# Fitting a helical minibinder to 3-keto-5-aminohexanoate cleavage protein

How can a small protein cover a greasy patch while also satisfying the charges around it? This site on 3-keto-5-aminohexanoate cleavage protein combines helices rich in nonpolar residues with a rim of lysines and an arginine. Burying the nonpolar surface is generally favorable, but polar groups that lose their water need new partners.

Target sequence: MADLAQKVIVTVAPTGSIPTRQDNPQLPITPEEIADETARAYEAGAALVHLHARDPKTGAPTVDPEVYGAYLEKIRARCPIVTQITTGGGAVTLGLGPEERLAAVERFHPESASLNAGSMNFGRRLFPNPPEIMEAFADRFREWGVLPEFEVYDLGMVQNVKHWLIGPGKVKPPFRFSLVMGVMGGIPPLAKHLCVLVDELPAESVWQVIGIGRHQLPLGAVAVGMGGGLRVGFEDNVYLKKGVLAKSNAELVEQAVKIVRAVGKEPATPDEARQILGIKKG

Starting binder sequence: GGDTEDQAADKAELLVYMLYALDMFFKVHGLDDDEMEELIEVFVDLGDDYVLGGAPDTEENRRLRAELREELRQAGREKHAELKAEAAANS

Predicted structure:
Amino acid sequence: MADLAQKVIVTVAPTGSIPTRQDNPQLPITPEEIADETARAYEAGAALVHLHARDPKTGAPTVDPEVYGAYLEKIRARCPIVTQITTGGGAVTLGLGPEERLAAVERFHPESASLNAGSMNFGRRLFPNPPEIMEAFADRFREWGVLPEFEVYDLGMVQNVKHWLIGPGKVKPPFRFSLVMGVMGGIPPLAKHLCVLVDELPAESVWQVIGIGRHQLPLGAVAVGMGGGLRVGFEDNVYLKKGVLAKSNAELVEQAVKIVRAVGKEPATPDEARQILGIKKG
Amino acid sequence: GGDTEDQAADKAELLVYMLYALDMFFKVHGLDDDEMEELIEVFVDLGDDYVLGGAPDTEENRRLRAELREELRQAGREKHAELKAEAAANS
């Protein structure tokens, strides 16, 4: 355990549901592209991959379990990265309900899946995550042995996890949090707000920041300084620096690793991430 | 690359990020002088990327980049010195 205290989990989110190849022509879409990008990100120091699915022909968001299955198979053949499937996919972009959102998780029982910790305006669209959806997802994840990663978009969503999930015993420590900052409708990406979010996290939390757009790396550096991790990748930001598109997700992971090492820490390996997160075997 | 007003705003935002990080690392994690200097350089590089990014490689932009980097270093080192003086006064 002491050796793990200096390890930082770097998460890569290679594609998401909103960016397009018009935003960055290197956006991976097909199972081969996703798996190749994930393997390169792993070689660069990523320990966990966060997956949205895309129609291989059109690049459009999908929740199709067959696409997720192809992603998982091809990633597993290339690297031992911890795999995580979104449960937010399709809710905003396609208006899908909880059963469709959960279908791939139900079918594949991935090591981890996201659990959105409240309803919000996601830009101009409603992103519905009322307590009954949170509770149902937590119950299903517990049944299937899937580690929830709570996505928090504002301070009240930390309270949602504590009140609706932790208090009733629906989830066990360690509590995995992503602190998403910079989505219109959620908490602005300010260092002082990150401090407030972190102060409200329950004991035994393992957390990371997700800084949107230009905030990805600078806010990530603040988070690493506060004892957390960071998520990088094209889902949240397609630029390496102002006016310069990143050539790959691995390029963003390389920058994250430089930050981690500059402060005397090391990126966690996938097995170290499994130990920190309490995930059995890989 | 925005205009000078955009660059000033971007710089101010990056400075806030840096000063929060330096404060936290010094007070909570007890970084030594070399580690604090390395953290300052992380933010100098991030600031360069954040403010000037892919601006054309002109003599003017090279000068602006050098000035920005030195300004960020100075701000970081001043904060670090303040933190050390505060800690010494409280010991």
């Amino acid at each position: 355990m002491a050796d793990l205290a200096q390890k930082v989990i770097v998460t890569v989110a290679p594609t998401g549901s909103i960016p397009t190849r018009q935003d960055n022509p290197q956006l991976p879409i097909t199972p081969e592209e996703i798996a190749d990008e994930t393997a390169r990100a792993y070689e660069a120091g990523a320990a966990l991959v966060h997956l949205h699915a895309r129609d291989p022909k059109t690049g459009a968001p999908t929740v199709d379990p067959e696409v997720y299955g192809a992603y998982l198979e091809k990633i597993r053949a290339r690297c031992p990265i911890v795999t995580q499937i979104t449960t937010g996919g399709g809710a905003v972009t396609l208006g899908l309900g909880p059963e469709e959102r959960l279908a791939a998780v139900e079918r594949f029982h991935p090591e981890s899946a996201s659990l959105n910790a409240g309803s919000m305006n996601f830009g101009r669209r409603l992103f519905p995550n009322p307590p009954e959806i949170m509770e149902a997802f937590a119950d299903r994840f517990r049944e299937w042995g899937v580690l929830p990663e709570f996505e928090v978009y504002d301070l009240g969503m930390v309270q949602n996890v504590k009140h609706w999930l932790i208090g009733p015993g629906k989830v066990k420590p360690p509590f995995r949090f992503s602190l998403v900052m910079g989505v219109m409708g959620g908490i602005p990406p300010l260092a002082k707000h990150l401090c407030v979010l972190v102060d409200e996290l329950p004991a035994e939390s393992v957390w990371q920041v997700i800084g949107i757009g230009r905030h990805q790396l600078p806010l990530g550096a603040v988070a690493v300084g506060m004892g957390g991790g960071l998520r990088v990748g094209f889902e949240d930001n397609v630029y390496l620096k102002k006016g310069v598109l990143a050539k790959s997700n691995a390029e963003l992971v390389e920058q994250a690793v430089k930050i981690v090492r500059a402060v005397g820490k090391e990126p966690a390996t996938p097995d170290e991430a499994r130990q920190i997160l309490g995930i059995k075997k890989g | 690359g925005g205009d000078t007003e955009d660059q000033a705003a971007d710089k101010a935002e990056l400075l806030v990020y840096m000063l929060y990080a330096l404060d936290m690392f010094f007070k909570v994690h007890g970084l030594d002088d070399d580690e604090m200097e390395e953290l300052i350089e992380v933010f100098v590089d991030l600031g360069d990327d954040y403010v000037l990014g892919g601006a054309p490689d002109t003599e003017e932009n090279r000068r602006l980049r050098a000035e920005l980097r030195e300004e960020l270093r100075q701000a970081g080192r001043e904060k670090h010195a303040e933190l050390k003086a505060e800690a010494a006064a409280n010991s």

All structures and outcomes here come from computer modelling and have not been tested in the laboratory.

The 91-residue binder meets the site mainly through its first two helices. Every residue numbered above 91 belongs to the target. Each step is made on, and compared with, the best design so far, called the reference.

## Step 1: Y50E and G53E

Y50, in helix 2, lies against target R214 and P218 and hydrogen-bonds to the arginine, while loop residue G53 grazes K241 and K242. What happens when both become glutamate?

The variant is expected to be a weaker binder and is set aside. It cannot be placed reliably on the target, so contacts offer no explanation, though losing the aromatic ring or the flexible glycine could matter.

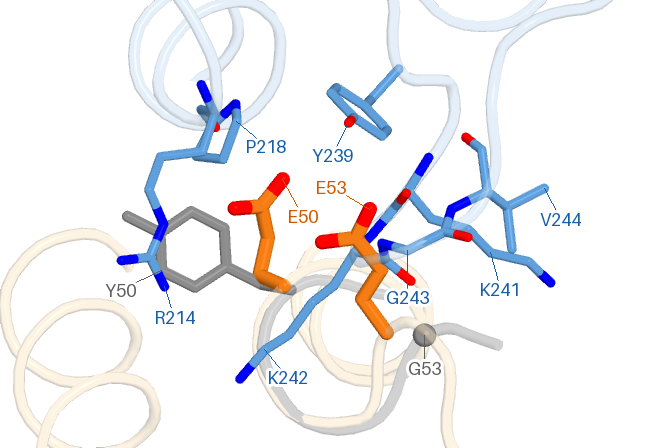
Y50E and G53E overlaid on the reference pose near R214, P218, K241 and K242, with old side chains gray, new ones orange and target residues blue. Only one of the repeated predictions is pictured each time, with dashes for its possible hydrogen bonds; only those that persist from model to model count as bonds in the text.

## Step 2: D6E and L14F

In helix 1, D6 has no lasting target contact and L14 rests on P218. How do a longer acid and an aromatic ring fare?

The calculation strongly favors the pair, which becomes the reference. E6 forms a salt bridge with target K242, and F14 stays on P218. Y50 gains a backbone hydrogen bond to R214, while Y17 leaves A191 and E38 leaves A262. Glutamate's longer reach and a flat ring against proline may both contribute.

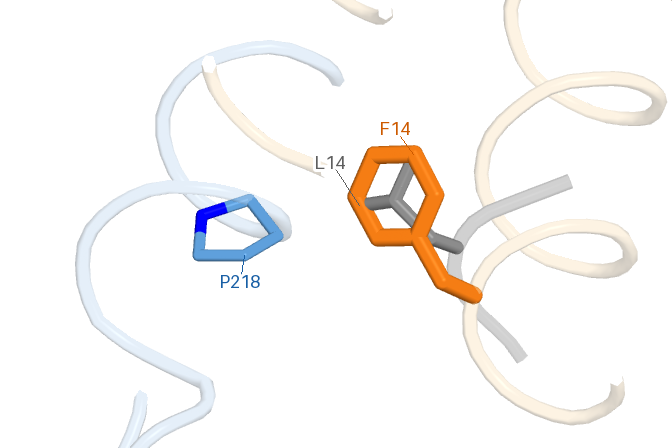
L14F beside target P218.

## Step 3: Y20E and D49Y

Y20, in helix 1, covers target A191, K192 and C195. D49, in helix 2, touches K241 and shares a backbone hydrogen bond with K242. What if the ring becomes an acid and the acid a ring?

Together the edits are expected to hurt greatly, and neither is kept. No dependable binding arrangement emerges. Uncovering the nonpolar surface beneath Y20 is one possible cost, and disturbing the lysine loop is another.

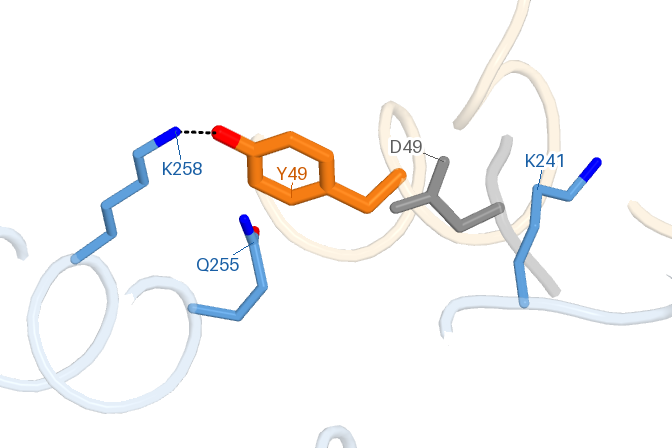
D49Y with target K241, Q255 and K258.

## Step 4: Y20F and Y50E

Y20 sits on target A191, K192 and C195, while Y50 contacts P218 and hydrogen-bonds to R214. What follows if the first loses its hydroxyl and the second becomes an acid?

A much weaker binder is expected, so the reference stands. F20 loses contact with K192. E50 still touches P218 but trades the tyrosine's hydrogen bonds and packing with R214 for a salt bridge, and binder E13 also pairs with that arginine. Y50E is shared with step 1, suggesting that charge substitutes poorly for this ring, although neither step isolates it.

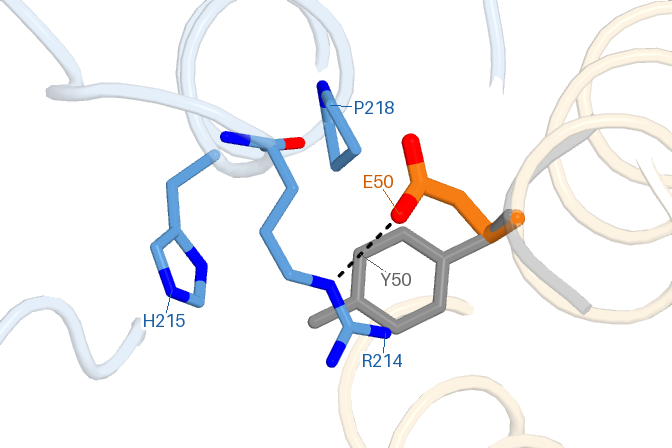
Y50E near target R214, H215 and P218.

## Step 5: A21R and D49Q

A21, in helix 1, meets target V222, and D49 lies along K241 and K242. How does the site respond to arginine and glutamine here?

This pair is heavily disfavored by the calculation and is dropped. Its position on the target is uncertain. A long, charged arginine probably fits badly against valine, though removing an acid beside two lysines could also be costly.

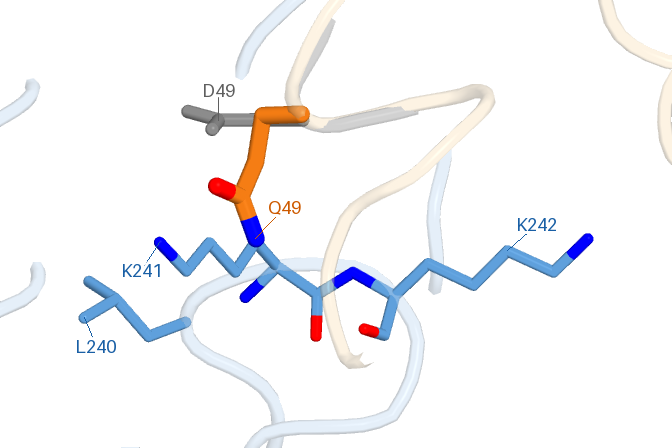
D49Q overlaid on the reference pose beside target L240, K241 and K242.

## Step 6: F25A

F25, in helix 1, presses against target G225. What does trimming it to alanine do?

The edit is expected to help greatly and joins the reference. A25 only brushes G225 and V263, but its neighbors gain contacts: V28 meets M226, and H29 touches V263 and hydrogen-bonds to the backbone of V224. The ring probably held this end of the helix away from the target.

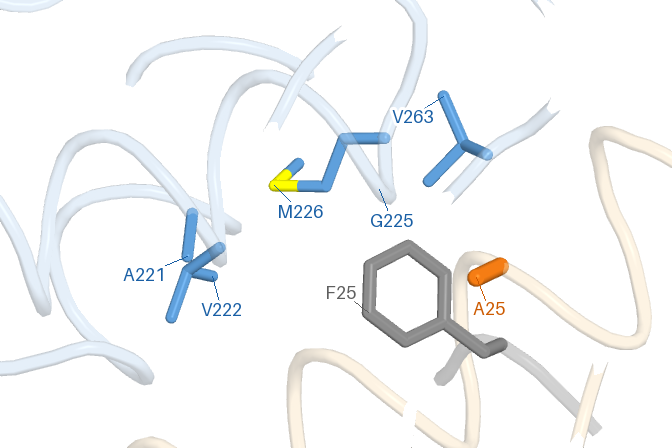
F25A among target A221, V222, G225, M226 and V263.

## Step 7: H29E and D49Y

H29 hydrogen-bonds to the target backbone at V224 and G225 and leans on V263 and K265, while D49 adjoins K241 and K242. What comes of glutamate and tyrosine in their places?

The result is expected to be a far weaker binder and is discarded. Its modelled placement is unreliable. Charged glutamate cannot donate hydrogen bonds to backbone carbonyls as histidine can, but D49Y, shared with step 3, is also suspect.

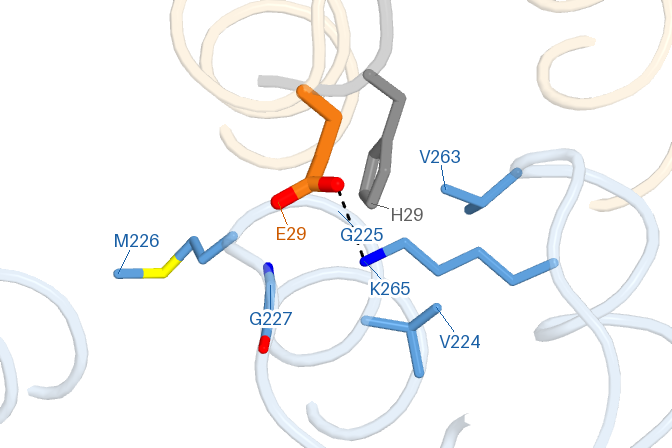
H29E near target V224, G225, V263 and K265.

## Step 8: E35Q and F43M

In helix 2, E35 skims target A262 and F43 rests on A221. What is the effect of neutralizing one and making the other flexible?

The calculation favors the combination, and both edits are carried forward. Q35 remains marginal, near A262 and G264, and M43 keeps the A221 contact. Binder A21 now reaches A221 too, and V42 shifts from K258 to I259. Methionine may let the helices settle more snugly, although Q35's share is unknown.

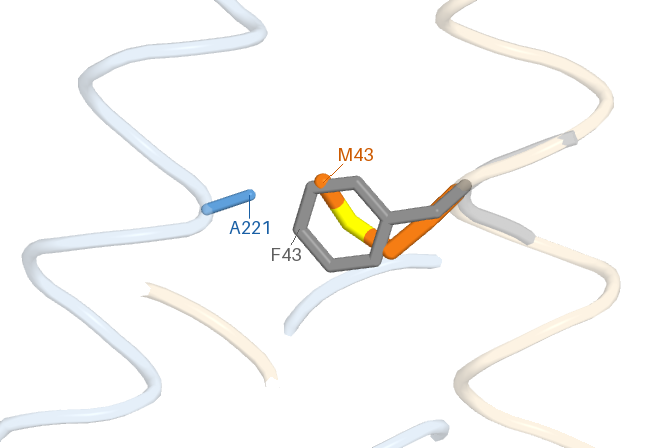
F43M beside target A221.

## Step 9: H29Y and G53D

H29 bonds to the target backbone at V224 and G225, whereas G53 hardly reaches K241 and K242. How do a larger ring and an aspartate compare?

They are expected to hurt, leaving the reference unchanged. Y29 bonds to the backbone of V224 and G227, D53 forms a salt bridge with K241, and binder V51 gains a backbone hydrogen bond to K242. These contacts do not explain the decline; loop strain from replacing glycine is one possibility.

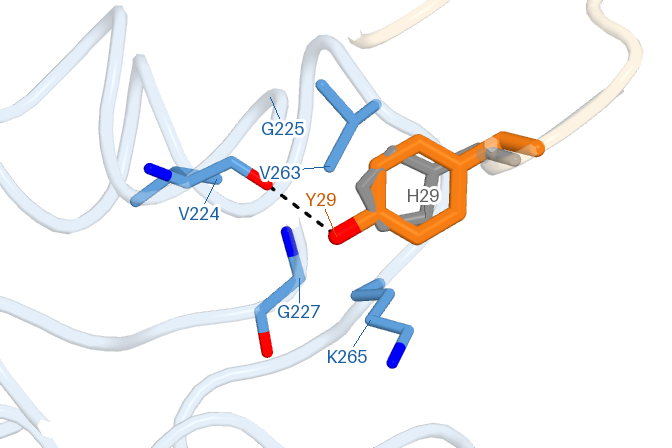
H29Y with target V224, G225, G227, V263 and K265.

## Step 10: Y50W

Y50 lies across target R214 and P218, with a backbone hydrogen bond to R214. What does tryptophan change?

Predicted binding stays about the same, so tyrosine remains. W50 preserves those contacts and adds H215, suggesting that either ring covers this surface adequately.

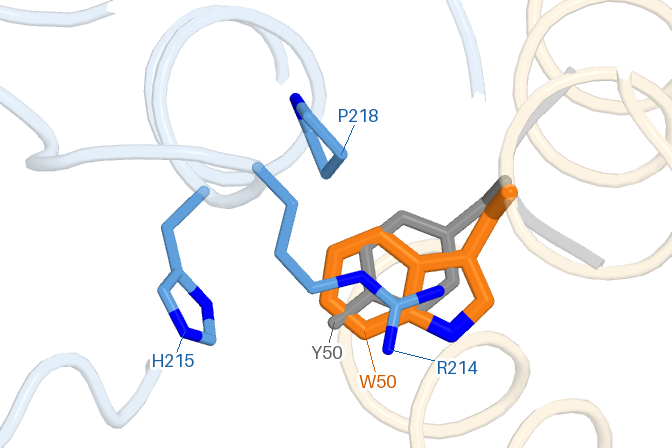
Y50W beside target R214, H215 and P218.

## Step 11: Y50W and L52F

Y50 contacts target R214 and P218, and nearby L52 just reaches K242. What if both are enlarged?

The calculation shows no real preference, and the reference holds. W50 again adds H215, while F52 stays peripheral to K242, probably burying little extra surface. Binder R65 also comes near the like-charged K241.

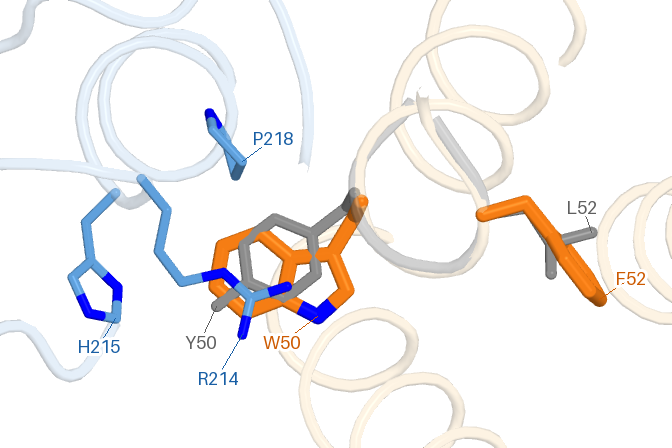
Y50W and L52F with target R214, H215 and P218.

## Step 12: A8L and H29N

A8, in helix 1, has no consistent target partner, while H29 engages V224, G225, V263 and K265. Where do leucine and asparagine leave the design?

Little change is expected, and neither edit is adopted. L8 finds no partner either, and N29 retains only the hydrogen bond to the G225 backbone. A small donor may be enough here.

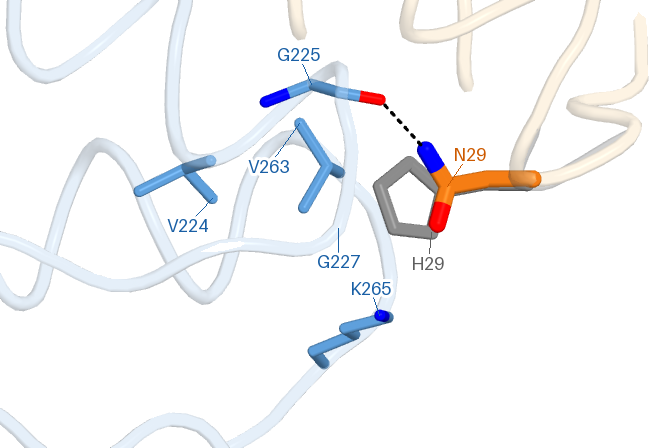
H29N near target V224, G225, G227, V263 and K265.

## Step 13: M24F and H29N

M24, in helix 1, covers target G225 and M226, next to the backbone groups that H29 binds. How does phenylalanine combine with asparagine?

The calculation puts this variant level with the reference, which stays. F24 adds C195, and N29 touches V263 and hydrogen-bonds to K265 and the G225 backbone. Binder V28 loses M226, so gains and losses may cancel.

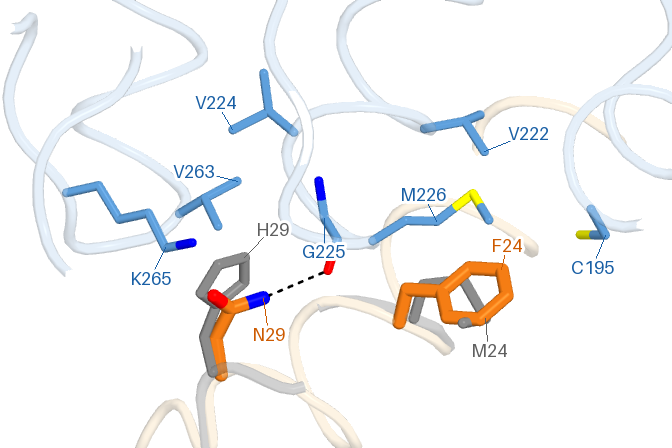
M24F and H29N among target C195, G225, M226, V263 and K265.

## Step 14: Y20F and M24L

Y20 now spans target A191, K192, C195 and V222, and M24 touches G225 and M226. What happens with phenylalanine and leucine?

The pair is expected neither to help nor to hurt much, and is not retained. F20 keeps the tyrosine's contacts, while L24 touches only M226. The hydroxyl seems dispensable, which points further toward Y50E as the liability in step 4.

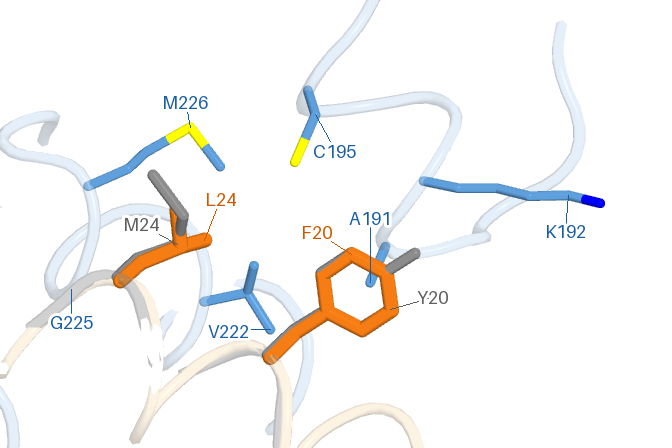
Y20F and M24L with target A191, K192, C195, V222, G225 and M226.

## The design with D6E, L14F, F25A, E35Q and F43M

The best design overall is the reference from step 8. It is expected to be a much stronger binder than the start, and its interface is modelled with confidence.

Final sequence: GGDTEEQAADKAEFLVYMLYALDMAFKVHGLDDDQMEELIEVMVDLGDDYVLGGAPDTEENRRLRAELREELRQAGREKHAELKAEAAANS

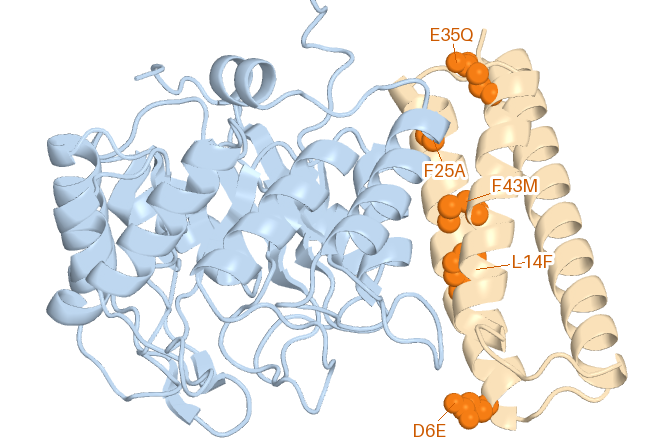
The final complex, with the target pale blue, the binder pale orange and side chains that differ from the start as orange spheres.

## What this target wants from a binder

The predictions favor aromatic rings at binder positions 14, 17 and 50 around target P218, and at 20 over A191 and C195. Y17, never varied, also hydrogen-bonds to H215 and the P189 backbone. Along target A221 to M226, they favor small residues at 21 and 25, with nonpolar side chains at 24, 28 and 43. L31, L39, V42 and L46 extend this cover across L217, I259, A262 and V263.

At the rim, the favored design has acids at 6 and 10 reaching K242, with D10 also pairing with R214. It has a hydrogen-bond donor such as histidine at 29, and backbone bonds from D49 and G54 to K242.

The clearest thing to avoid is a bulky ring at 25. Paired edits also caution against arginine at 21, acids at 20, 29, 50 or 53, and replacing D49. Despite the positive rim, an added salt bridge does not guarantee better predicted binding.